Biochemist: A glutamate on one helix of our target, ferredoxin:thioredoxin reductase from Campylobacterota, meets all three CDR loops of this nanobody.

The target sequence: MPQIDMSSDEFLAELEKTKKFTDKVCKQFGWVYNPNDDVNEGVLMGLARNKMLYGKRWCPCFMVIEDENGKHKSADDRICPCKPAIEKEIPEDGKCHCGIFCTPEYAASHDH

The starting binder: QGQLVESGGGLVQPGGSLRLSCADAGSTLSVYSVGWYRQAPGKERELVARISLIDGIRYADFVKGRFTISRDNAKSTLYLQMNSLKPEDTAMYYCAKEFRGFDGSYITYWGQGTRVTVSA

Predicted starting complex, target first:
Amino acid sequence: MPQIDMSSDEFLAELEKTKKFTDKVCKQFGWVYNPNDDVNEGVLMGLARNKMLYGKRWCPCFMVIEDENGKHKSADDRICPCKPAIEKEIPEDGKCHCGIFCTPEYAASHDH
Amino acid sequence: QGQLVESGGGLVQPGGSLRLSCADAGSTLSVYSVGWYRQAPGKERELVARISLIDGIRYADFVKGRFTISRDNAKSTLYLQMNSLKPEDTAMYYCAKEFRGFDGSYITYWGQGTRVTVSA
Repeated sequence: MPQIDMSSDEFLAELEKTKKFTDKVCKQFGWVYNPNDDVNEGVLMGLARNKMLYGKRWCPCFMVIEDENGKHKSADDRICPCKPAIEKEIPEDGKCHCGIFCTPEYAASHDH
Repeated sequence: QGQLVESGGGLVQPGGSLRLSCADAGSTLSVYSVGWYRQAPGKERELVARISLIDGIRYADFVKGRFTISRDNAKSTLYLQMNSLKPEDTAMYYCAKEFRGFDGSYITYWGQGTRVTVSA
């Protein structure tokens, strides 16, 4: 059950900021969005929600937990764009684990 | 809540052009997935063109480069430029905006439609 009203002005404002953020990530790294729009939209919504709930754009495919000091964290430090995606997943597989960021080659070969 | 209002339909000869507009009085379109659909008599409603939340553009195969979807976020207006119109394009044209829920479901809000008739 989400704590965030997805139709609220607050969420829609964060969604717009998150959209601009992922656009910058694509530009800075030479990445493109996944050819499957459902993947892109789901990840974008999840990033915006995590920013509002936990203060950072944690990857929505990984659990955010609270440590013994009350600070939030995720496995492999999965703050978007996460280090495993930059260093391994995108170079090796052509896309990040959640799928939103792809190499141009991967996106072109999977665009149906 | 905002209402989607289509305009720009009409009667046009084959090979002609029309520009459809869809205004959203209630909110900006930039935070929605938006699109144009059409429904001909006796047929099911079908996608014509869509702009995703990340500004990805998709066209139905039958468009074949004849139509162009665009959006003006400052005016909260979605457009469909239709060129090289054929009698087969005769239909009611609807704009839609879509919310994607956190569970992966979509809620779609429809306009009332604007009629396009392509005949000699």

Structural biologist: That is target E41, counting sequentially along each chain, with no antibody numbering scheme. Every structure here is computed, so each effect on binding is a prediction rather than a measurement.

Biochemist: Binder I54, in CDR2, rests against target Y33, N40 and L44. Quick sanity check on I54T: gain, loss, or wash?

Structural biologist: A large predicted gain, making this the baseline. Threonine keeps Y33 and N40, leaves L44, and hydrogen-bonds to N40. Binder S30 gains a hydrogen bond to target E16, while the backbones of binder S30 and L53 lose theirs to target K19. A small polar side chain probably suits this partly polar spot.

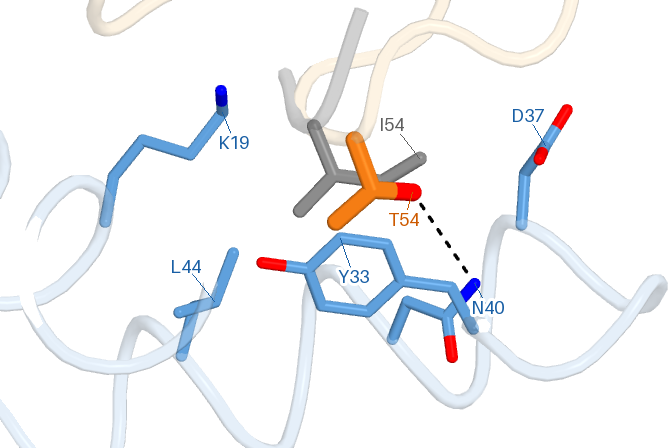
Binder I54T, old side chain gray and new orange, with target Y33, N40 and L44 in blue. Here and below, any dashes link polar atoms that lie close in one sampled model; the text counts only contacts that most of the models share.

Biochemist: Binder F102, in CDR3, contacts target I4, M6, F11, M45 and R49. Is F102Y worse at binding than the baseline?

Structural biologist: Yes, it is predicted to be worse, so F102 stays. Tyrosine hydrogen-bonds to R49 and keeps M6 but loses I4, F11 and M45. Its hydroxyl probably fits poorly in this greasy patch.

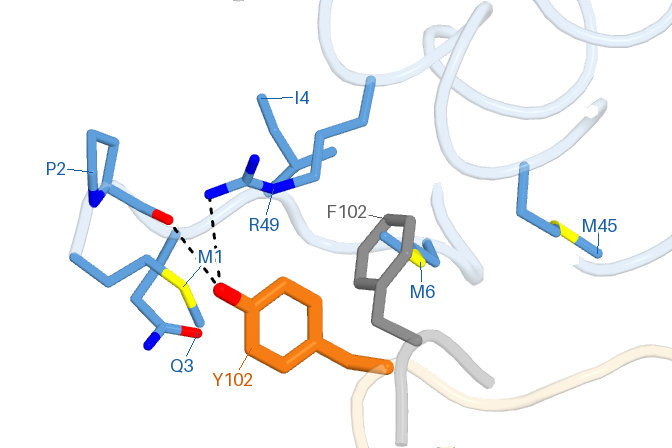
Binder F102Y with target I4, M6, M45 and R49.

Biochemist: Binder S52, in CDR2, touches and hydrogen-bonds to target D37. Claim: S52A and the baseline bind about equally. True or false?

Structural biologist: False; the variant is predicted to bind better, and S52A joins the baseline. Alanine still touches D37 without the hydrogen bond, and binder S33 loses its bond to target E41. These contacts don't explain the gain.

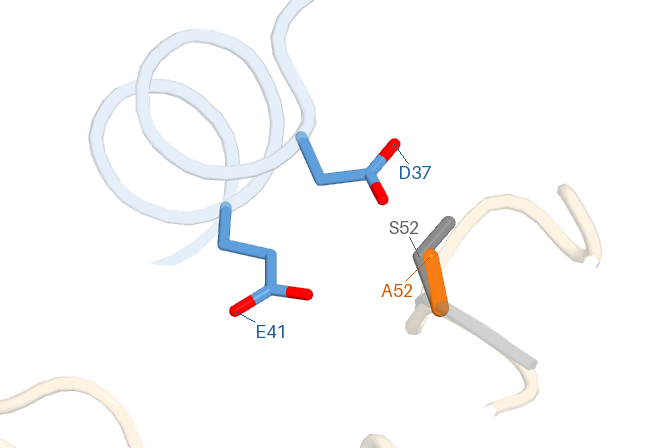
Binder S52A with target D37 and E41.

Biochemist: With A52 in place, binder F102 still lies against target I4, M6, F11, M45 and R49. Is F102Y something I'd regret ordering here?

Structural biologist: Probably; predicted binding gets worse. Tyrosine holds only M6 and R49, now without a hydrogen bond. Lost hydrophobic contact is again the likely cost.

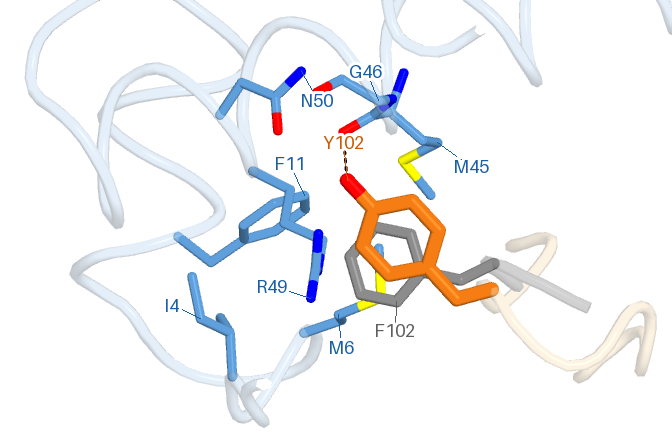
Binder F102Y with target I4, M6, F11, M45 and R49.

Biochemist: Binder G56, in CDR2, has no consistent contact with the target. Is G56S a gain, a loss, or a wash?

Structural biologist: A predicted wash, so glycine stays. Serine only grazes target D37, apparently too lightly to matter.

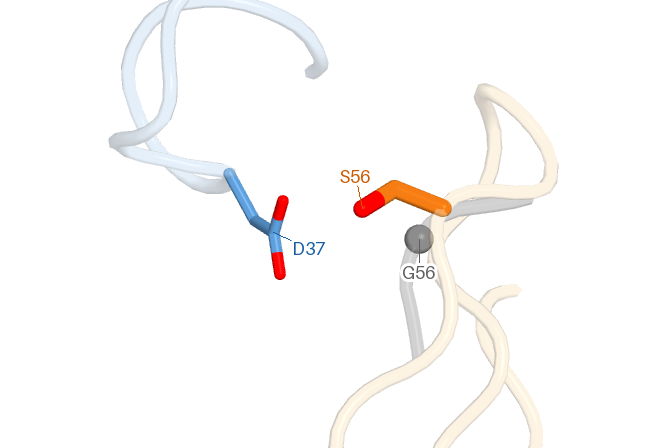
Binder G56S with target D37.

Biochemist: Binder Y32, in CDR1, just brushes target L12. Does Y32R bind worse than the baseline?

Structural biologist: No, they're comparable in the predictions, and Y32 remains. Arginine skims target S7 and L12, neither of which offers it an opposite charge.

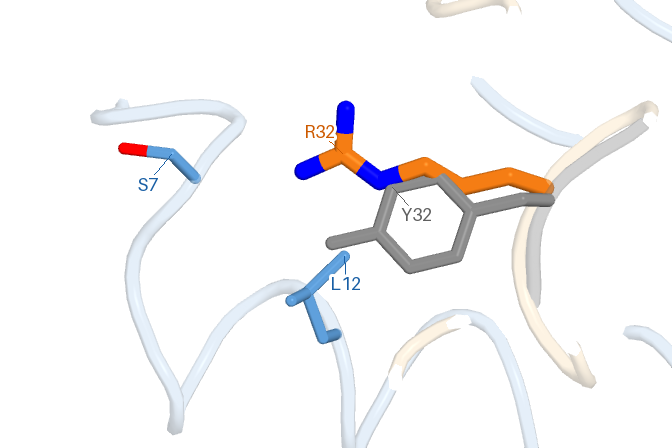
Binder Y32R with target S7 and L12.

Biochemist: Binder R58, in CDR2, hydrogen-bonds to the target's P35 backbone and forms salt bridges with D37 and D111. Binder F102 occupies its hydrophobic patch. True or false: R58S with F102V binds about as well as the baseline?

Structural biologist: False; predicted binding is far worse, and neither is kept. Serine has no lasting contact, and valine scarcely reaches target M6. Both shorter side chains give up their partners, so I can't divide the blame.

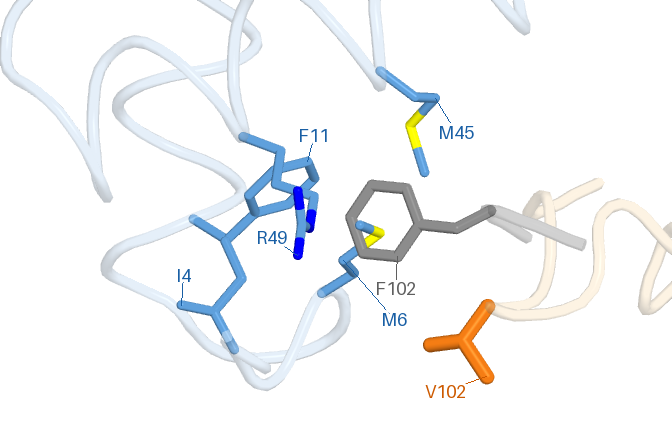
Binder F102V with target I4, M6, F11, M45 and R49.

Biochemist: Binder E98, in CDR3, has no settled partner on the target. Would I regret ordering E98R?

Structural biologist: Not really; predicted binding is about unchanged, and the baseline stands. Arginine forms salt bridges with target D38 and E41, but binder R100 loses its bridge to D38 and binder R50 its bridge to E41. It seems merely to take over its neighbors' partners.

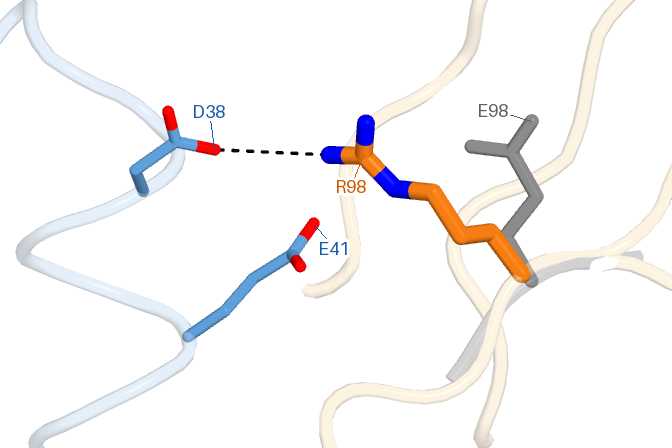
Binder E98R with target D38 and E41.

Biochemist: Binder S30, in CDR1, grazes target E16, while binder F99, in CDR3, sits against target M6, F11, L12 and M45. Quick check on S30K with F99R: gain, loss, or wash?

Structural biologist: A predicted gain, and both enter the baseline. Lysine lies along E16 and forms a salt bridge with it. Arginine gives up F11 and L12, keeps M6 and M45, and hydrogen-bonds to the M6 backbone. Binder I107 also reaches M6. Either new polar interaction could help, but neither substitution is tested alone.

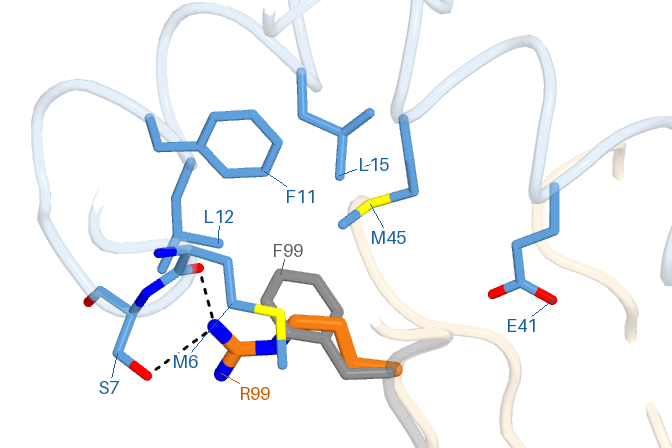
Binder F99R with target M6, F11, L12 and M45.

Biochemist: Binder G56 still has no regular target contact. Is G56S worse than this new baseline?

Structural biologist: No, their computed binding is comparable, so it isn't adopted. Serine again brushes target D37, and binder L53 picks up target L15, with no evident benefit.

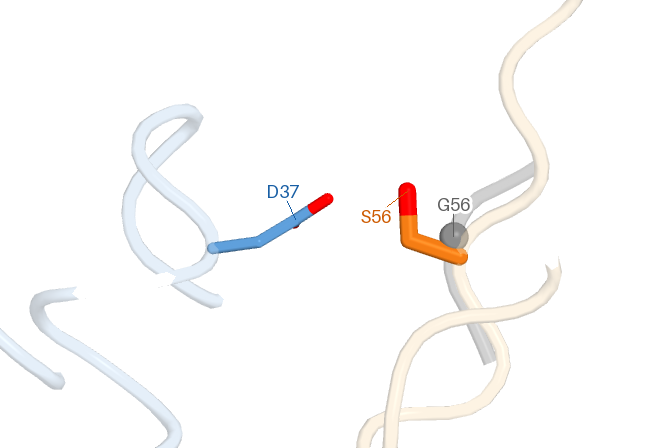
Binder G56S with target D37.

Biochemist: Binder T54 touches target Y33 and N40. Claim: T54F and the baseline bind about equally. True or false?

Structural biologist: False; the variant is predicted to bind far worse, so threonine stays. Phenylalanine reaches target K19, E41 and L44 as well as Y33 and N40. However, binder L53 loses L44, and binder D55 loses its salt bridge to K19, though it also escapes the like charge of target D23. The ring probably crowds its neighbors, which fits threonine also outranking the larger isoleucine.

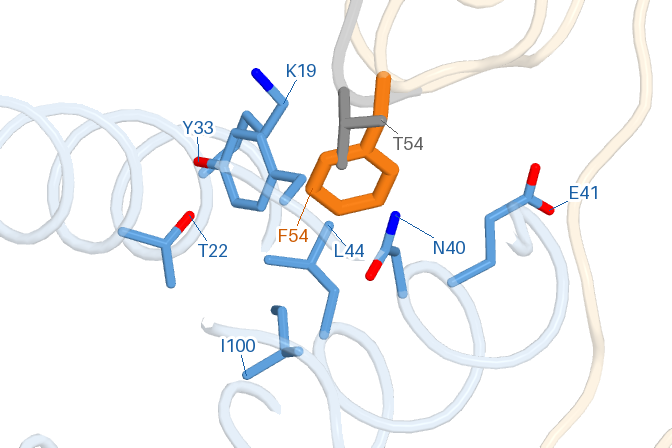
Binder T54F with target K19, Y33, N40, E41 and L44.

Biochemist: Binder G101, in CDR3, makes glancing contact with target M6. Is G101S an order I'd regret?

Structural biologist: Not really; expected binding is much the same, and glycine is retained. Serine sits more fully against M6, but that may add little where binder R99 and F102 already cover it.

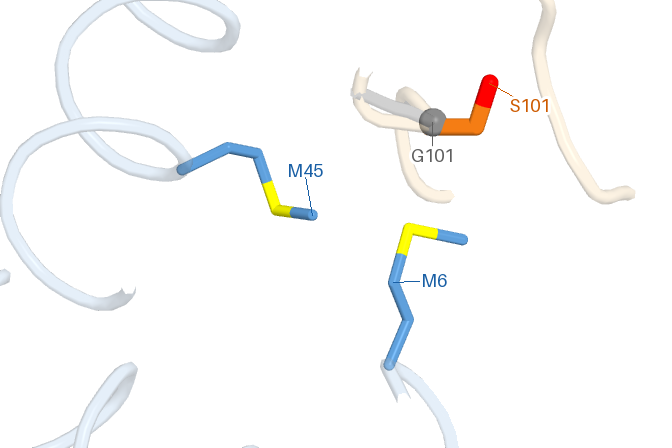
Binder G101S with target M6 and M45.

Biochemist: In this baseline, binder E98 lightly touches target E41. E98R here: gain, loss, or wash?

Structural biologist: A wash in the predictions, so E98 stays. Arginine pairs with target D38, while binder R100 trades its D38 salt bridge for a hydrogen bond to that residue's backbone and loses target G42. Again the arginines appear to compete.

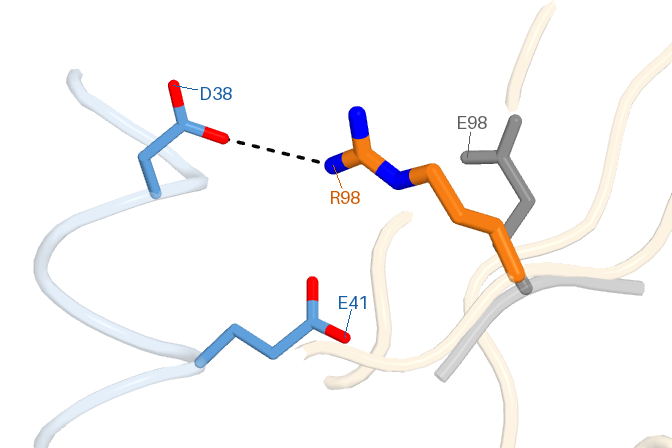
Binder E98R with target D38 and E41.

Biochemist: Binder V31, in CDR1, nestles against target L12, L15 and E16. Binder R99 contacts target M6 and M45 and bonds to the M6 backbone. Is V31F with R99W worse than the baseline?

Structural biologist: Yes, far worse by prediction, and both are dropped. Phenylalanine loses L15. Tryptophan adds target F11 and L12 but lacks the backbone bond, and binder I107 comes off M6. Either bulky ring could be responsible.

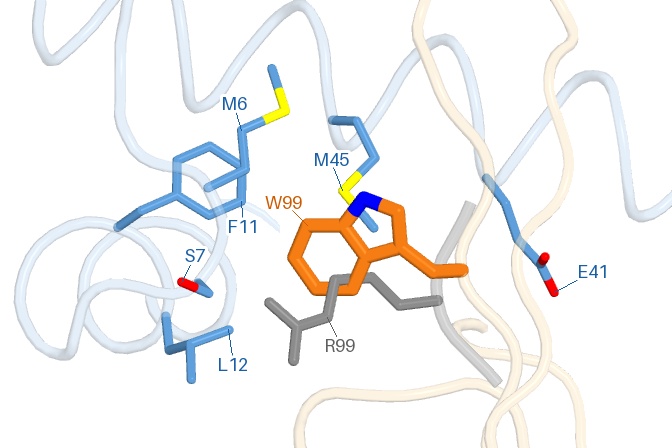
Binder R99W with target M6, F11, L12 and M45.

Biochemist: Binder Y109, in CDR3, only skims target S7. True or false: Y109G and the baseline bind about equally?

Structural biologist: True, as modeled, and the baseline holds. Glycine has no stable contact, suggesting the ring contributes little. Changes elsewhere may offset each other: binder S33 regains its bond to target E41, for example, while binder R50 loses its bridge to target D37 and binder R99 its bond to target M6.

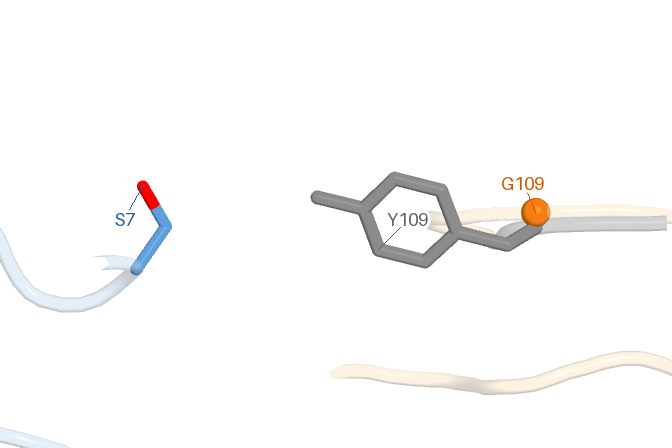
Binder Y109G with target S7.

Biochemist: Binder R58 engages the target's P35 backbone, D37 and D111, and binder Y109 brushes target S7. Would I regret ordering R58K with Y109D?

Structural biologist: Not really; predicted binding is about level, though neither is carried forward. Lysine keeps the P35 hydrogen bond without either salt bridge, and aspartate finds no steady partner. Contacts elsewhere shift as they do with Y109G. Those bridges therefore look dispensable, at least in this pairing.

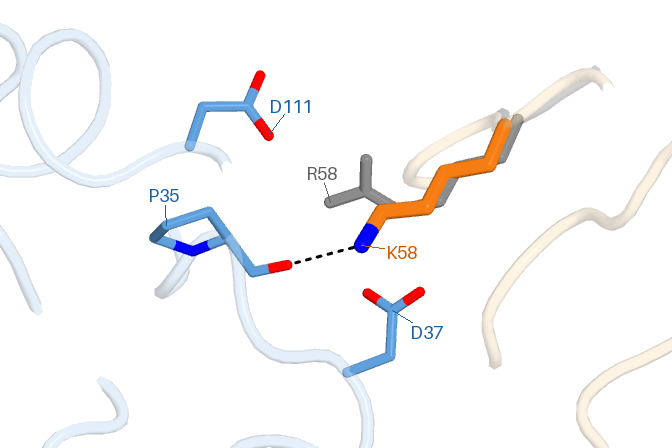
Binder R58K with target P35, D37 and D111.

Biochemist: Binder R99 lies against target M6 and M45, with its bond to the M6 backbone. Sanity check on R99W alone: gain, loss, or wash?

Structural biologist: A large predicted loss, so arginine stays. Tryptophan touches target M6, L12 and M45 without the backbone bond, and binder R100 pulls away from target E41 and G42. So R99W is harmful even without V31F. Since the Y109G variant loses the same bond at no clear cost, I suspect the rigid ring also disturbs the loop.

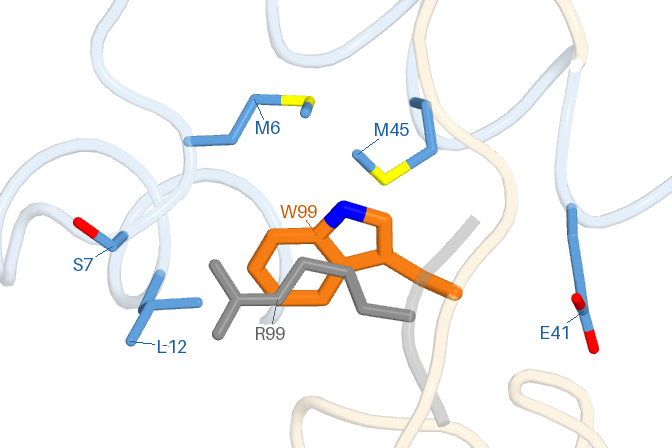
Binder R99W with target M6, L12, E41 and M45.

Biochemist: Binder K30 pairs with target E16, and binder R99 holds target M6 and M45. Is K30V with R99K worse than the baseline?

Structural biologist: No, they're predicted to be comparable, and the baseline is kept. Valine touches target E16 and K19 with no salt bridge, while lysine reproduces arginine's contacts, backbone bond included. That suggests a flexible cation suits position 99 and the charge at 30 is optional, though the pair could hide offsetting effects.

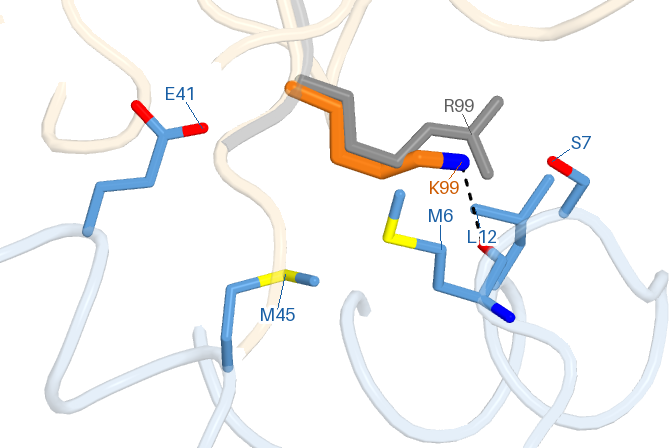
Binder R99K with target M6 and M45.

Biochemist: Which design ranks best overall?

Structural biologist: The one carrying S30K, S52A, I54T and F99R. It is predicted to bind far better than the start, with moderate confidence in the modeled interface.

Its sequence: QGQLVESGGGLVQPGGSLRLSCADAGSTLKVYSVGWYRQAPGKERELVARIALTDGIRYADFVKGRFTISRDNAKSTLYLQMNSLKPEDTAMYYCAKERRGFDGSYITYWGQGTRVTVSA

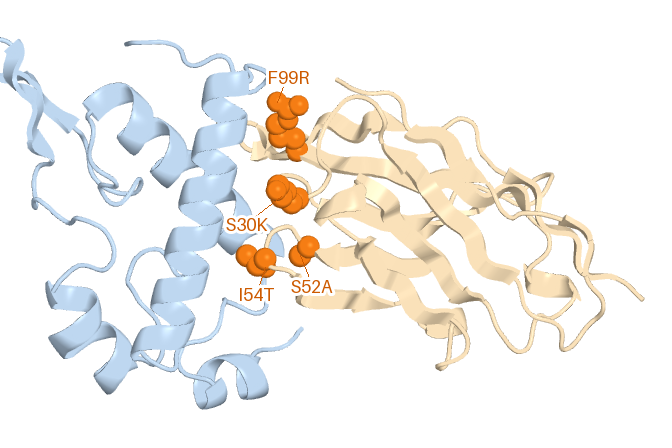
The whole final complex, target pale blue and binder pale orange, with side chains that differ from the start as orange spheres.

Biochemist: So what does this target want from a binder?

Structural biologist: At the hydrophobic patch around target M6, F11 and M45, the predictions favor phenylalanine at binder position 102. Beside it, they favor a long, flexible cation at 99, whose carbon chain can lie against the methionines while its tip bonds to backbone. In CDR2 they favor small residues: threonine at 54, against target Y33 and N40, and alanine at 52, against target D37.

Binder R50, R58 and R100 meet the acidic stretch of target D37, D38 and E41, with lysine apparently acceptable at 58. Binder K30 and V31 cover the helix around target E16. Binder L53, D55 and Y106 also make contacts, though like R50 and R100 they are never varied.

The predictions argue against phenylalanine at 54, tryptophan at 99, tyrosine at 102, and shortening 58 and 102 together. The substitutions tried at 32, 56, 98, 101 and 109 offer no clear advantage. On this surface, an added contact seems to be worth little when it costs a neighbor its own.